A proline in a loop of the target sat at the centre of the site, its nonpolar ring followed shortly by a run of threonines. The target was a methylated-DNA--protein-cysteine methyltransferase from Cellulomonas, or possibly one domain of it, and the binder was a 65-residue miniprotein. All structures and outcomes described here were model predictions, and none came from experiment.

Target sequence: MSGMGSGMGSGMGTRRHTVVPSPIGPLSVGVVDDDEGAAVTHVRMTRSDDRASDPFADLTSTRVVPDDHPLLREAVRQLEAYLAGGLRDFDLPLRPQGSAFQLRVWDGLRRIPYGTTTTYGALAAAVGLDPRTSSRAVGAANGANRLAIVVPCHRVVGADGTLTGFAAGVDRKRALLDLESAAVTATLF

Starting binder: PSEERQKEVQKAAEELARESEGADPREFMRRLGELFVSMGVEESVVDVEWNGILLRVRYRARRRQ

Modelled complex:
Amino acid sequence: MSGMGSGMGSGMGTRRHTVVPSPIGPLSVGVVDDDEGAAVTHVRMTRSDDRASDPFADLTSTRVVPDDHPLLREAVRQLEAYLAGGLRDFDLPLRPQGSAFQLRVWDGLRRIPYGTTTTYGALAAAVGLDPRTSSRAVGAANGANRLAIVVPCHRVVGADGTLTGFAAGVDRKRALLDLESAAVTATLF
Amino acid sequence: PSEERQKEVQKAAEELARESEGADPREFMRRLGELFVSMGVEESVVDVEWNGILLRVRYRARRRQ
Repeated sequence: MSGMGSGMGSGMGTRRHTVVPSPIGPLSVGVVDDDEGAAVTHVRMTRSDDRASDPFADLTSTRVVPDDHPLLREAVRQLEAYLAGGLRDFDLPLRPQGSAFQLRVWDGLRRIPYGTTTTYGALAAAVGLDPRTSSRAVGAANGANRLAIVVPCHRVVGADGTLTGFAAGVDRKRALLDLESAAVTATLF
Repeated sequence: PSEERQKEVQKAAEELARESEGADPREFMRRLGELFVSMGVEESVVDVEWNGILLRVRYRARRRQ
């Protein structure tokens, strides 16, 4: 029957991924197919400390090209449009896997609008946690985001506006924020 | 913009954020952009609390050539 779960891997269904080039380095996009339909399960950037010749070799899903799967084709299209400055809001079915705590934090990330930022403390408060005791754990969950870009972990910054680094690196985080700032500037005509 | 003008923009953005509780993020940002256009804002940074999250919004009008 249906083998999907919000953050819970059912093990039922067919899993595929594709790896595509991008201005911020290779991206892997993964999907699952089951009786309830297809959903995106990951968007991964390479980590800043990746030393493997294939940084996505740990993936056990079937590697295909985007045209082999309609949702992969569409997800890649939306990601390319976003990276070109032409798309602000993703319209993709998402099924990230994670702990209840991670899913709570990631759901909070989805409330951060394109072209805006928040802080780790403000995010903690927004999801019902005490910023003084939870900001480190919230930061860890933010860094563990399965769906880079689409779930906007890059929009969370330090309290003084500094870009604290994740595994993907500060340079890529800055690039995404600069992209979004430029696109907001252009929309008034 | 003058300090007084920036205070007017910040206050208007705060009021809009309160009025926009429950809107989705796209609708909120659409309303905020319309506010800035209606006020003739060319460039501003505002900090607003909206739907329980404190946001920094950087706005810049495109200059006509």

At the outset, the binder's Pro25, Met29, Trp50 and Leu55 gathered around that proline, Pro113, while its second strand ran alongside the target's Thr116, Thr117 and Thr118. Residues numbered above 65 belong to the target, and every swap was in the binder. Each trial modified the current lead, the best design up to that point.

## Trial 1: Position 54

Leu54→Ala shortened a second-strand residue whose backbone hydrogen-bonded to the target's Thr118. The variant's predicted affinity was far lower than that of the starting design. It could not be placed reliably on the target. The contacts did not explain this, since alanine offers the same backbone groups as leucine.

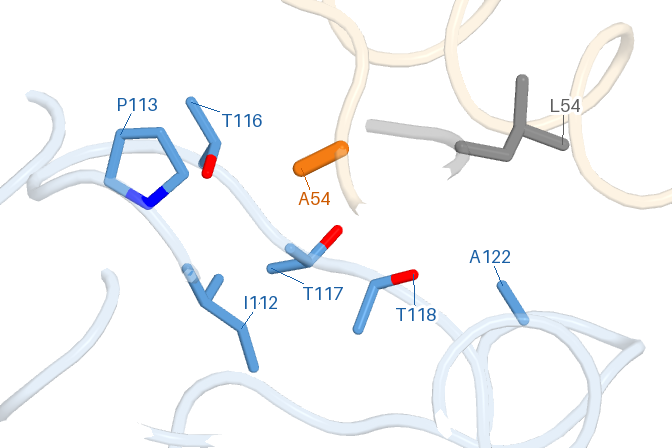
Leu54→Ala near the target's Thr117, Thr118 and Ala122, with the old side chain gray, the new one orange and target residues blue. Throughout, dashed lines are the polar contacts of just the one model drawn; a bond that most other predictions lack is treated as absent in the text.

## Trial 2: Positions 25 and 37

Pro25→Tyr and Val37→Tyr put aromatic rings into the second helix. Pro25 had rested against the target's Arg111 and Pro113, whereas Val37 had no lasting contact. The computed affinity trailed the current lead's by a wide margin, and no dependable binding mode emerged. Tyrosine may have been too bulky beside Pro113, though either swap could have been responsible.

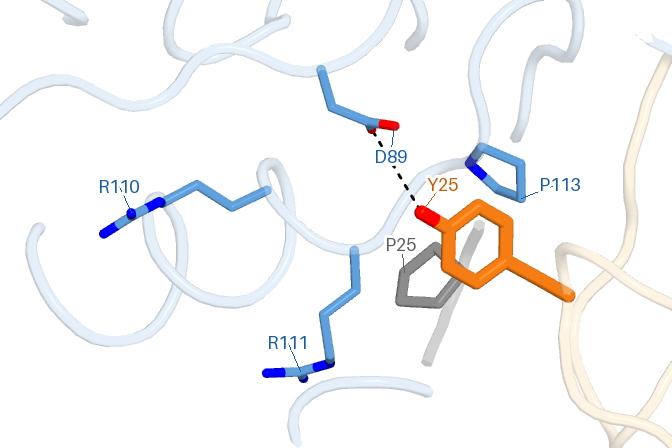
Pro25→Tyr beside the target's Asp89, Arg110, Arg111 and Pro113.

## Trial 3: Positions 54 and 55

Leu54→Phe and Leu55→Glu altered neighbours in the second strand, the former bonded to the target's Thr118 and the latter lying against Pro113. In silico, affinity declined steeply, leaving the arrangement of the complex uncertain. Burying a carboxylate against a proline ring would be costly, which made glutamate a plausible cause, but phenylalanine could not be cleared.

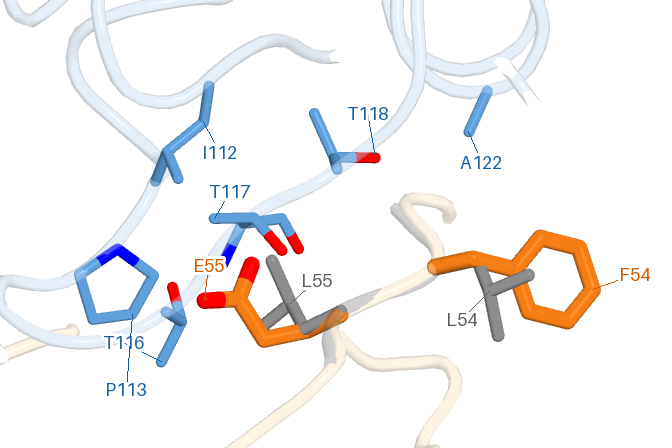
Leu54→Phe and Leu55→Glu, laid onto the earlier design's pose, near the target's Ile112, Pro113 and Thr118.

## Trial 4: Positions 51 and 61

Asn51→Trp changed the turn between the strands, where the backbone hydrogen-bonded to the target's Arg111. With it came Ala61→Asn, at a loop position that grazed Thr185. Carrying both, the binder was predicted to bind much worse than the current lead and found no convincing placement. Asparagine adopts turn conformations that tryptophan tolerates poorly, so the turn may have suffered, although the swaps were not tested separately.

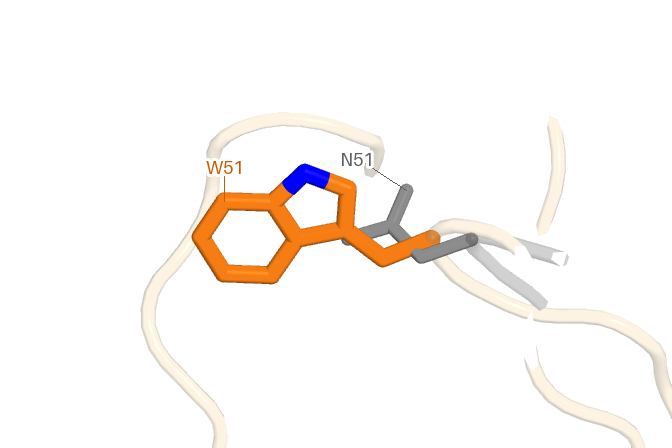
Asn51→Trp, with no target residue close enough to be drawn.

## Trial 5: Positions 58 and 60

Arg58→Asn and Arg60→His replaced long cationic side chains in the second strand. Arg58 had brushed the target's Gly115, Thr117 and Val184, and Arg60 had leaned on Thr185. In silico, the pair left affinity about where it was, and the current lead stayed. Asn58 still skimmed Gly115, while His60 made only faint contact with Ser181 and Val184. Apparently neither arginine side chain was essential.

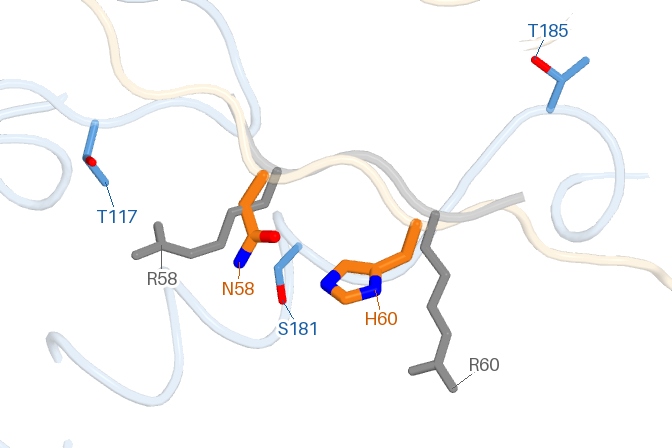
Arg58→Asn and Arg60→His near the target's Thr117, Ser181 and Thr185.

## Trial 6: Positions 55 and 60

Leu55→Pro and Arg60→Leu replaced residues that met the target's Pro113 and Thr185, respectively. Together they greatly weakened predicted binding, and no trustworthy complex resulted. Position 60 had just tolerated histidine, so suspicion fell mainly on position 55. Proline there would remove both leucine's reach and a backbone NH, in the stretch of strand that paired with the target.

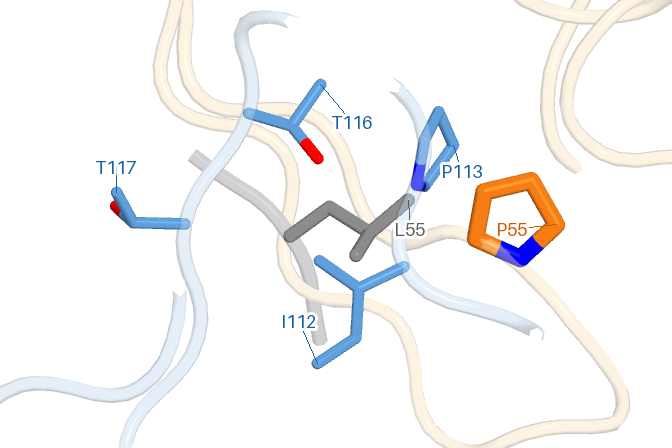
Leu55→Pro, laid onto the earlier design's pose, near the target's Ile112, Pro113, Thr116 and Thr117.

## Trial 7: Positions 16 and 26

Leu16→Val trimmed a first-helix residue with no steady target contact, and Arg26→Gln changed a second-helix residue lying against the target's Asp89. The modelled affinity was higher, and the variant became the current lead with both swaps. Gln26 stayed against Asp89 and added a hydrogen bond, while Val16 remained out of contact. A neutral amide may have met the carboxylate at a better geometry than arginine had, though valine could have contributed through the fold.

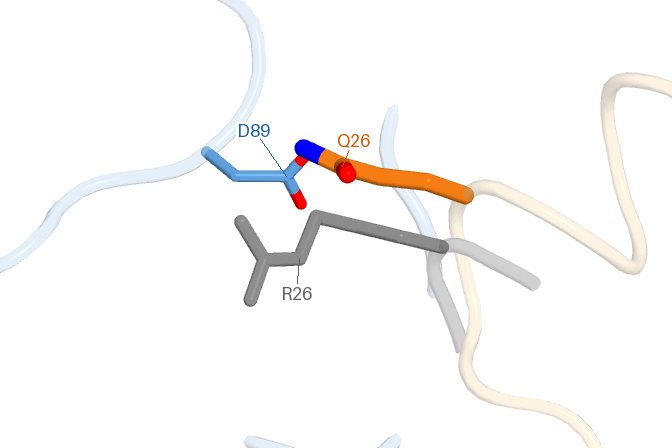
Arg26→Gln beside the target's Asp89.

## Trial 8: Positions 52 and 56

Gly52→Met added a side chain to the turn, which lightly touched the target's Arg111 and Ala126. Arg56→Leu altered a strand residue bonded backbone to backbone with Thr117. The predicted affinity fell far short of the current lead's, and the binder had no well-defined position. Leucine could in principle have kept the backbone bond, so losing glycine's flexibility in the turn was one possible cause, with the share of each swap unresolved.

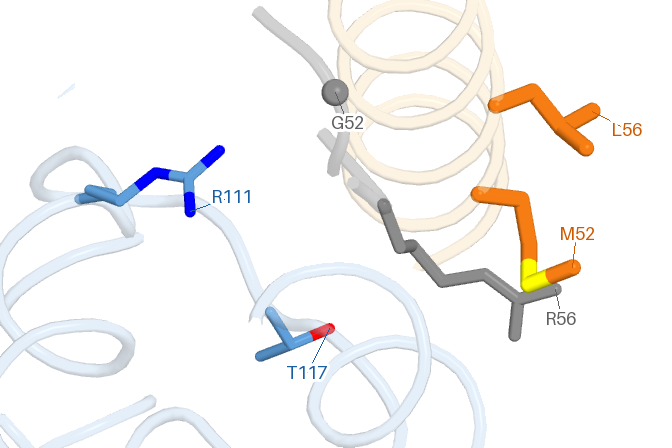
Gly52→Met and Arg56→Leu, laid onto the earlier design's pose, with the target's Arg111 and Thr117.

## Trial 9: Positions 37 and 54

Val37→Glu changed a helix residue that by now rested on the target's Ala186, and Leu54→Pro changed the backbone partner of Thr118. In silico, affinity declined relative to the current lead. Glu37 still met Ala186, and Pro54 kept the Thr118 bond while reaching Ala122. However, the binder's Asn51 lost its bond to Arg111, and Ile53 came away from Thr118 and Ala126. Proline may have bent the strand and displaced the adjoining turn, though glutamate's role was not isolated.

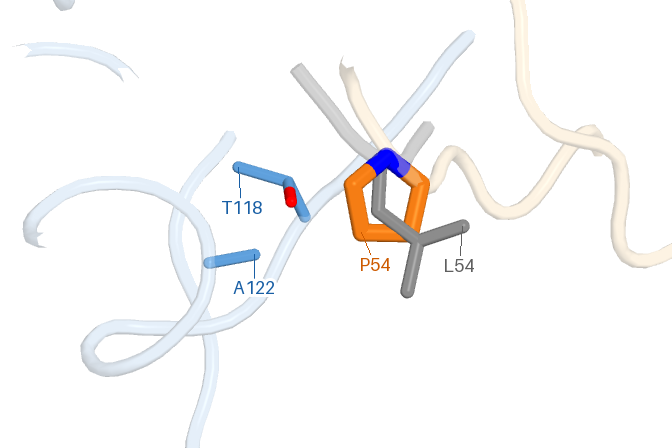
Leu54→Pro near the target's Thr118 and Ala122.

## Trial 10: Positions 25 and 54

Pro25→Gln replaced a helix residue in contact with the target's Pro113, and Leu54→Lys again varied the residue bonded to Thr118. With these swaps the binder was expected to bind better, and both entered the current lead. Gln25 retained the Pro113 contact and hydrogen-bonded to the backbone of Arg110, while Lys54 preserved the Thr118 bond. The added bond offered the most direct explanation, as glutamine combines a stem for packing with a polar tip, but lysine may also have helped.

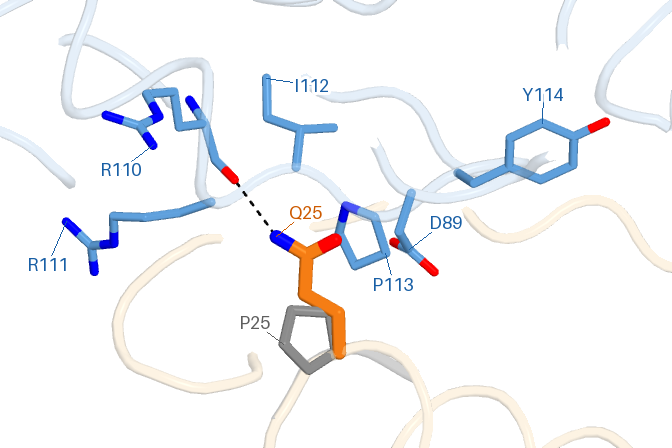
Pro25→Gln near the target's Arg110, Arg111, Ile112 and Pro113.

## Trial 11: Position 58

Arg58→Pro, made alone, altered a second-strand residue that only skimmed the target's Gly115. In silico, it raised affinity, and it was carried into the current lead. The binder shifted on the target, with Pro58 lightly touching Gly115 and Thr116. Such faint contacts hardly accounted for the gain; the ring may instead have fixed the backbone in a shape suited to the shifted placement.

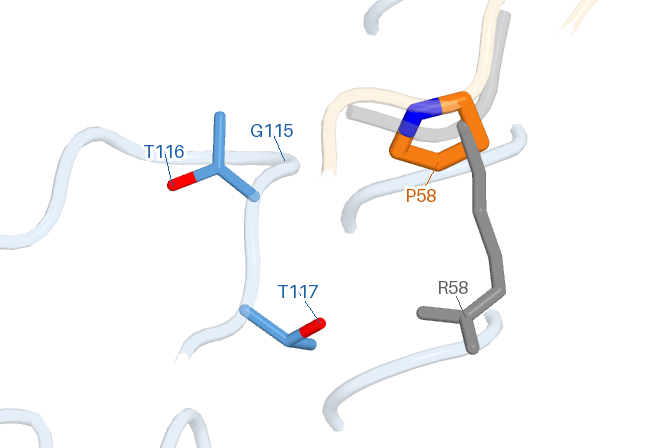
Arg58→Pro beside the target's Gly115, Thr116 and Thr117.

## Trial 12: Position 29

Met29→Pro replaced a second-helix side chain that spanned the target's Pro113 and Thr116. The swap weakened predicted binding. Pro29 reached only Pro113, and the binder's Phe28 lost its own contact with that ring. Leu55 traded Ile112 for Thr116, and Gln25 settled against Arg111. Methionine's flexible length probably fitted this patch better, and proline may also have distorted the helix.

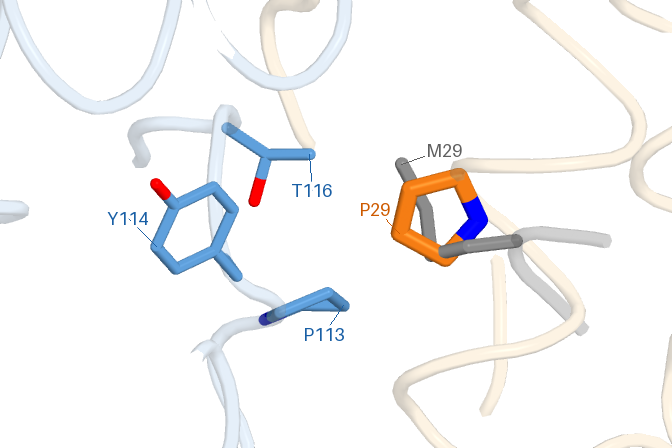
Met29→Pro near the target's Pro113, Tyr114 and Thr116.

## Trial 13: Positions 52 and 62

Gly52→Arg changed the turn that grazed the target's Arg111 and Ala126, while Arg62→Met changed a tail residue lying against Thr185 and Phe189. The variant's computed affinity was lower than the current lead's. Arg52 gained no firmer contact, and Met62 merely brushed Thr185, Ala186 and Phe189. The looser tail may have mattered, since arginine can lie favourably across an aromatic ring, but so may the loss of glycine from the turn.

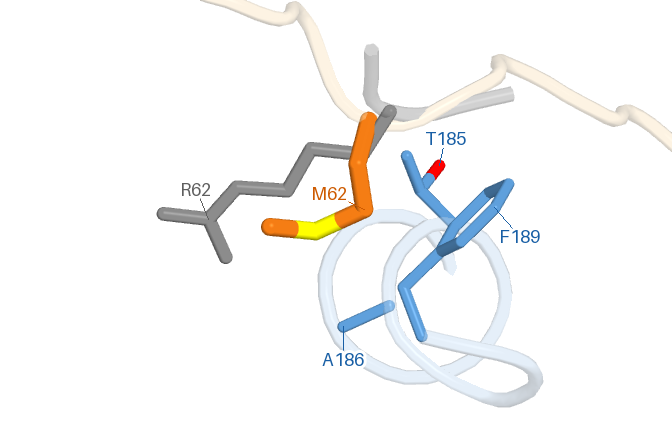
Arg62→Met near the target's Thr185, Ala186 and Phe189.

## Trial 14: Positions 57 and 59

Val57→Pro and Tyr59→Trp altered the second strand, where valine sat against the target's Thr116 and tyrosine just reached Leu188. The modelled affinity lagged far behind that of the current lead. Pro57 kept only a slight hold on Thr116, although Trp59 now lay against Leu188 and Phe189. Elsewhere the binder's Val37 met Phe189, Leu55 met Thr116, and the Gly52 backbone bonded to Arg111. These additions did not compensate, perhaps because proline disturbed the strand right beside the bond between Arg56 and Thr117.

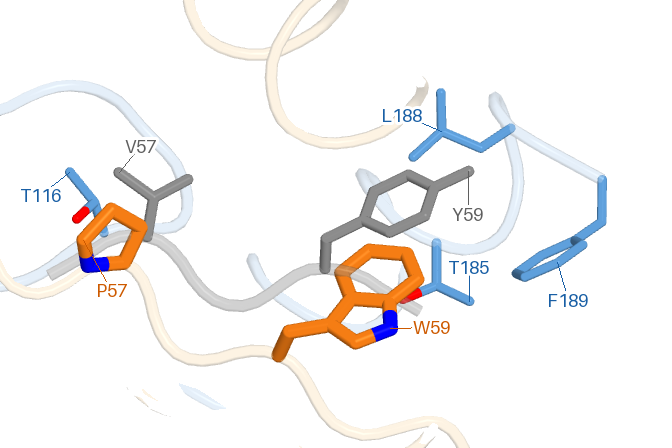
Val57→Pro and Tyr59→Trp near the target's Thr116, Leu188 and Phe189.

## Trial 15: Positions 25 and 58

Gln25→Asn shortened the side chain that bonded to the target's Arg110 and touched Pro113. Pro58→Ile replaced the ring that skimmed Gly115 and Thr116. In silico, affinity dropped below the current lead's. Asn25 kept both contacts and Ile58 brushed Gly115 and Val184, but the binder's Phe28 left Pro113. Giving up the proline that had helped on its own was a likely cost, and the shorter amide may also have tugged on the helix.

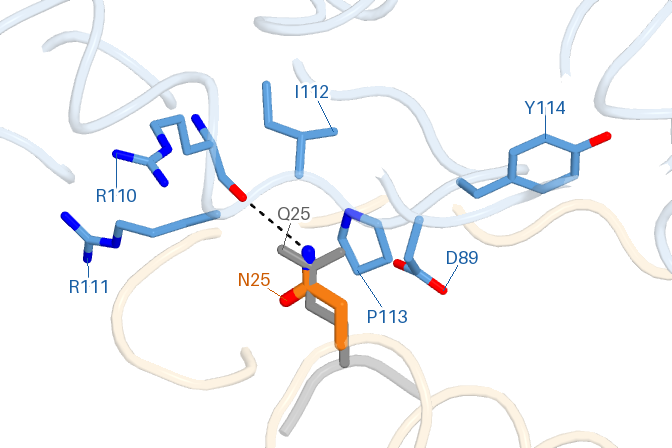
Gln25→Asn near the target's Arg110, Ile112 and Pro113.

## Trial 16: Positions 29 and 37

Met29→Tyr and Val37→Pro both changed the second helix, where methionine covered the target's Pro113 and Thr116 and valine now only grazed Leu188. So modified, the binder was predicted to bind far worse. Tyr29 touched Arg88, Pro113, Tyr114 and Val184 and hydrogen-bonded to the Tyr114 backbone, but no longer met Thr116. Pro37 had no lasting contact, and the binder's Gln26 lost its bond to Asp89. A bulky ring, a proline-distorted helix or both may have unsettled the fit.

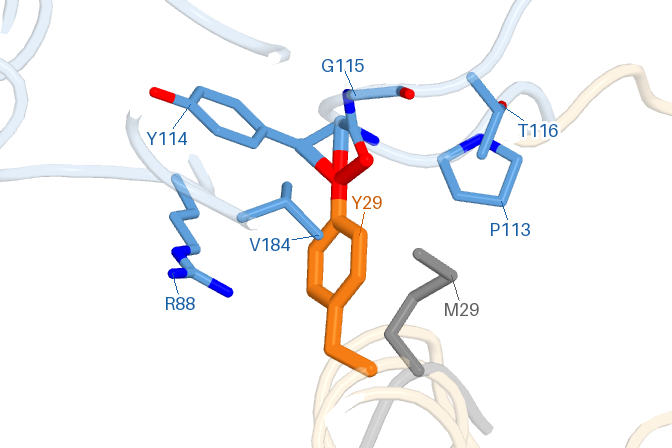
Met29→Tyr among the target's Arg88, Pro113, Tyr114, Thr116 and Val184.

## What the predictions favoured

The best design was the one from trial 11, carrying Leu16→Val, Pro25→Gln, Arg26→Gln, Leu54→Lys and Arg58→Pro. Its interface was modelled with confidence, and its predicted binding was far better than that of the starting design.

Final binder: PSEERQKEVQKAAEEVARESEGADQQEFMRRLGELFVSMGVEESVVDVEWNGIKLRVPYRARRRQ

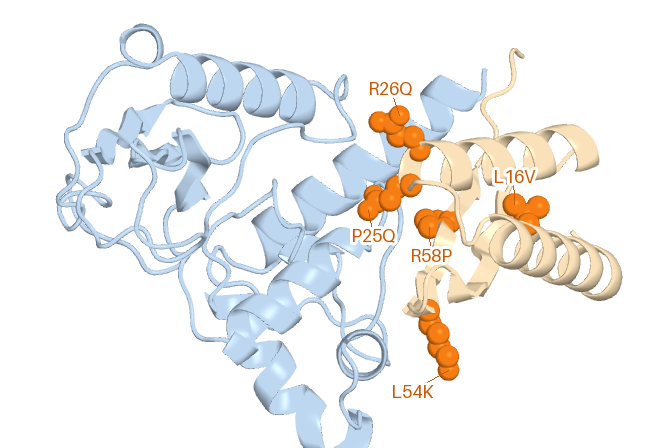
The whole final complex, with the target pale blue, the binder pale orange and side chains differing from the start shown as orange spheres.

The predictions favoured a largely nonpolar enclosure for the target's Pro113, formed by the binder's Phe28, Met29, Trp50 and Leu55, with Met29 extending to Thr116 and Leu55 to Ile112. At its rim they favoured glutamines at positions 25 and 26, bonding to the Arg110 backbone and to Asp89, although each arrived with another swap.

They also favoured an undistorted turn and strand, with backbone bonds from the binder's Asn51 to Arg111, Lys54 to Thr118 and Arg56 to Thr117. Nonpolar, branched Ile53 and Val57 supported this stretch, and proline suited position 58 just beyond it. Farther along, Arg60 bonded through the backbone to Thr185, though its side chain seemed replaceable, and Arg62 and Arg63 lay against the target's Phe189.

The clearest swaps to avoid were alanine at 54 and proline at 29, each unfavourable alone. Paired swaps argued less directly against proline at 37, 54, 55 or 57, tyrosine at 25 or 29, a negative charge at 55, and replacing Asn51 or Gly52. Extra contacts did not improve predicted binding when the fit around Pro113 and the threonines was disturbed.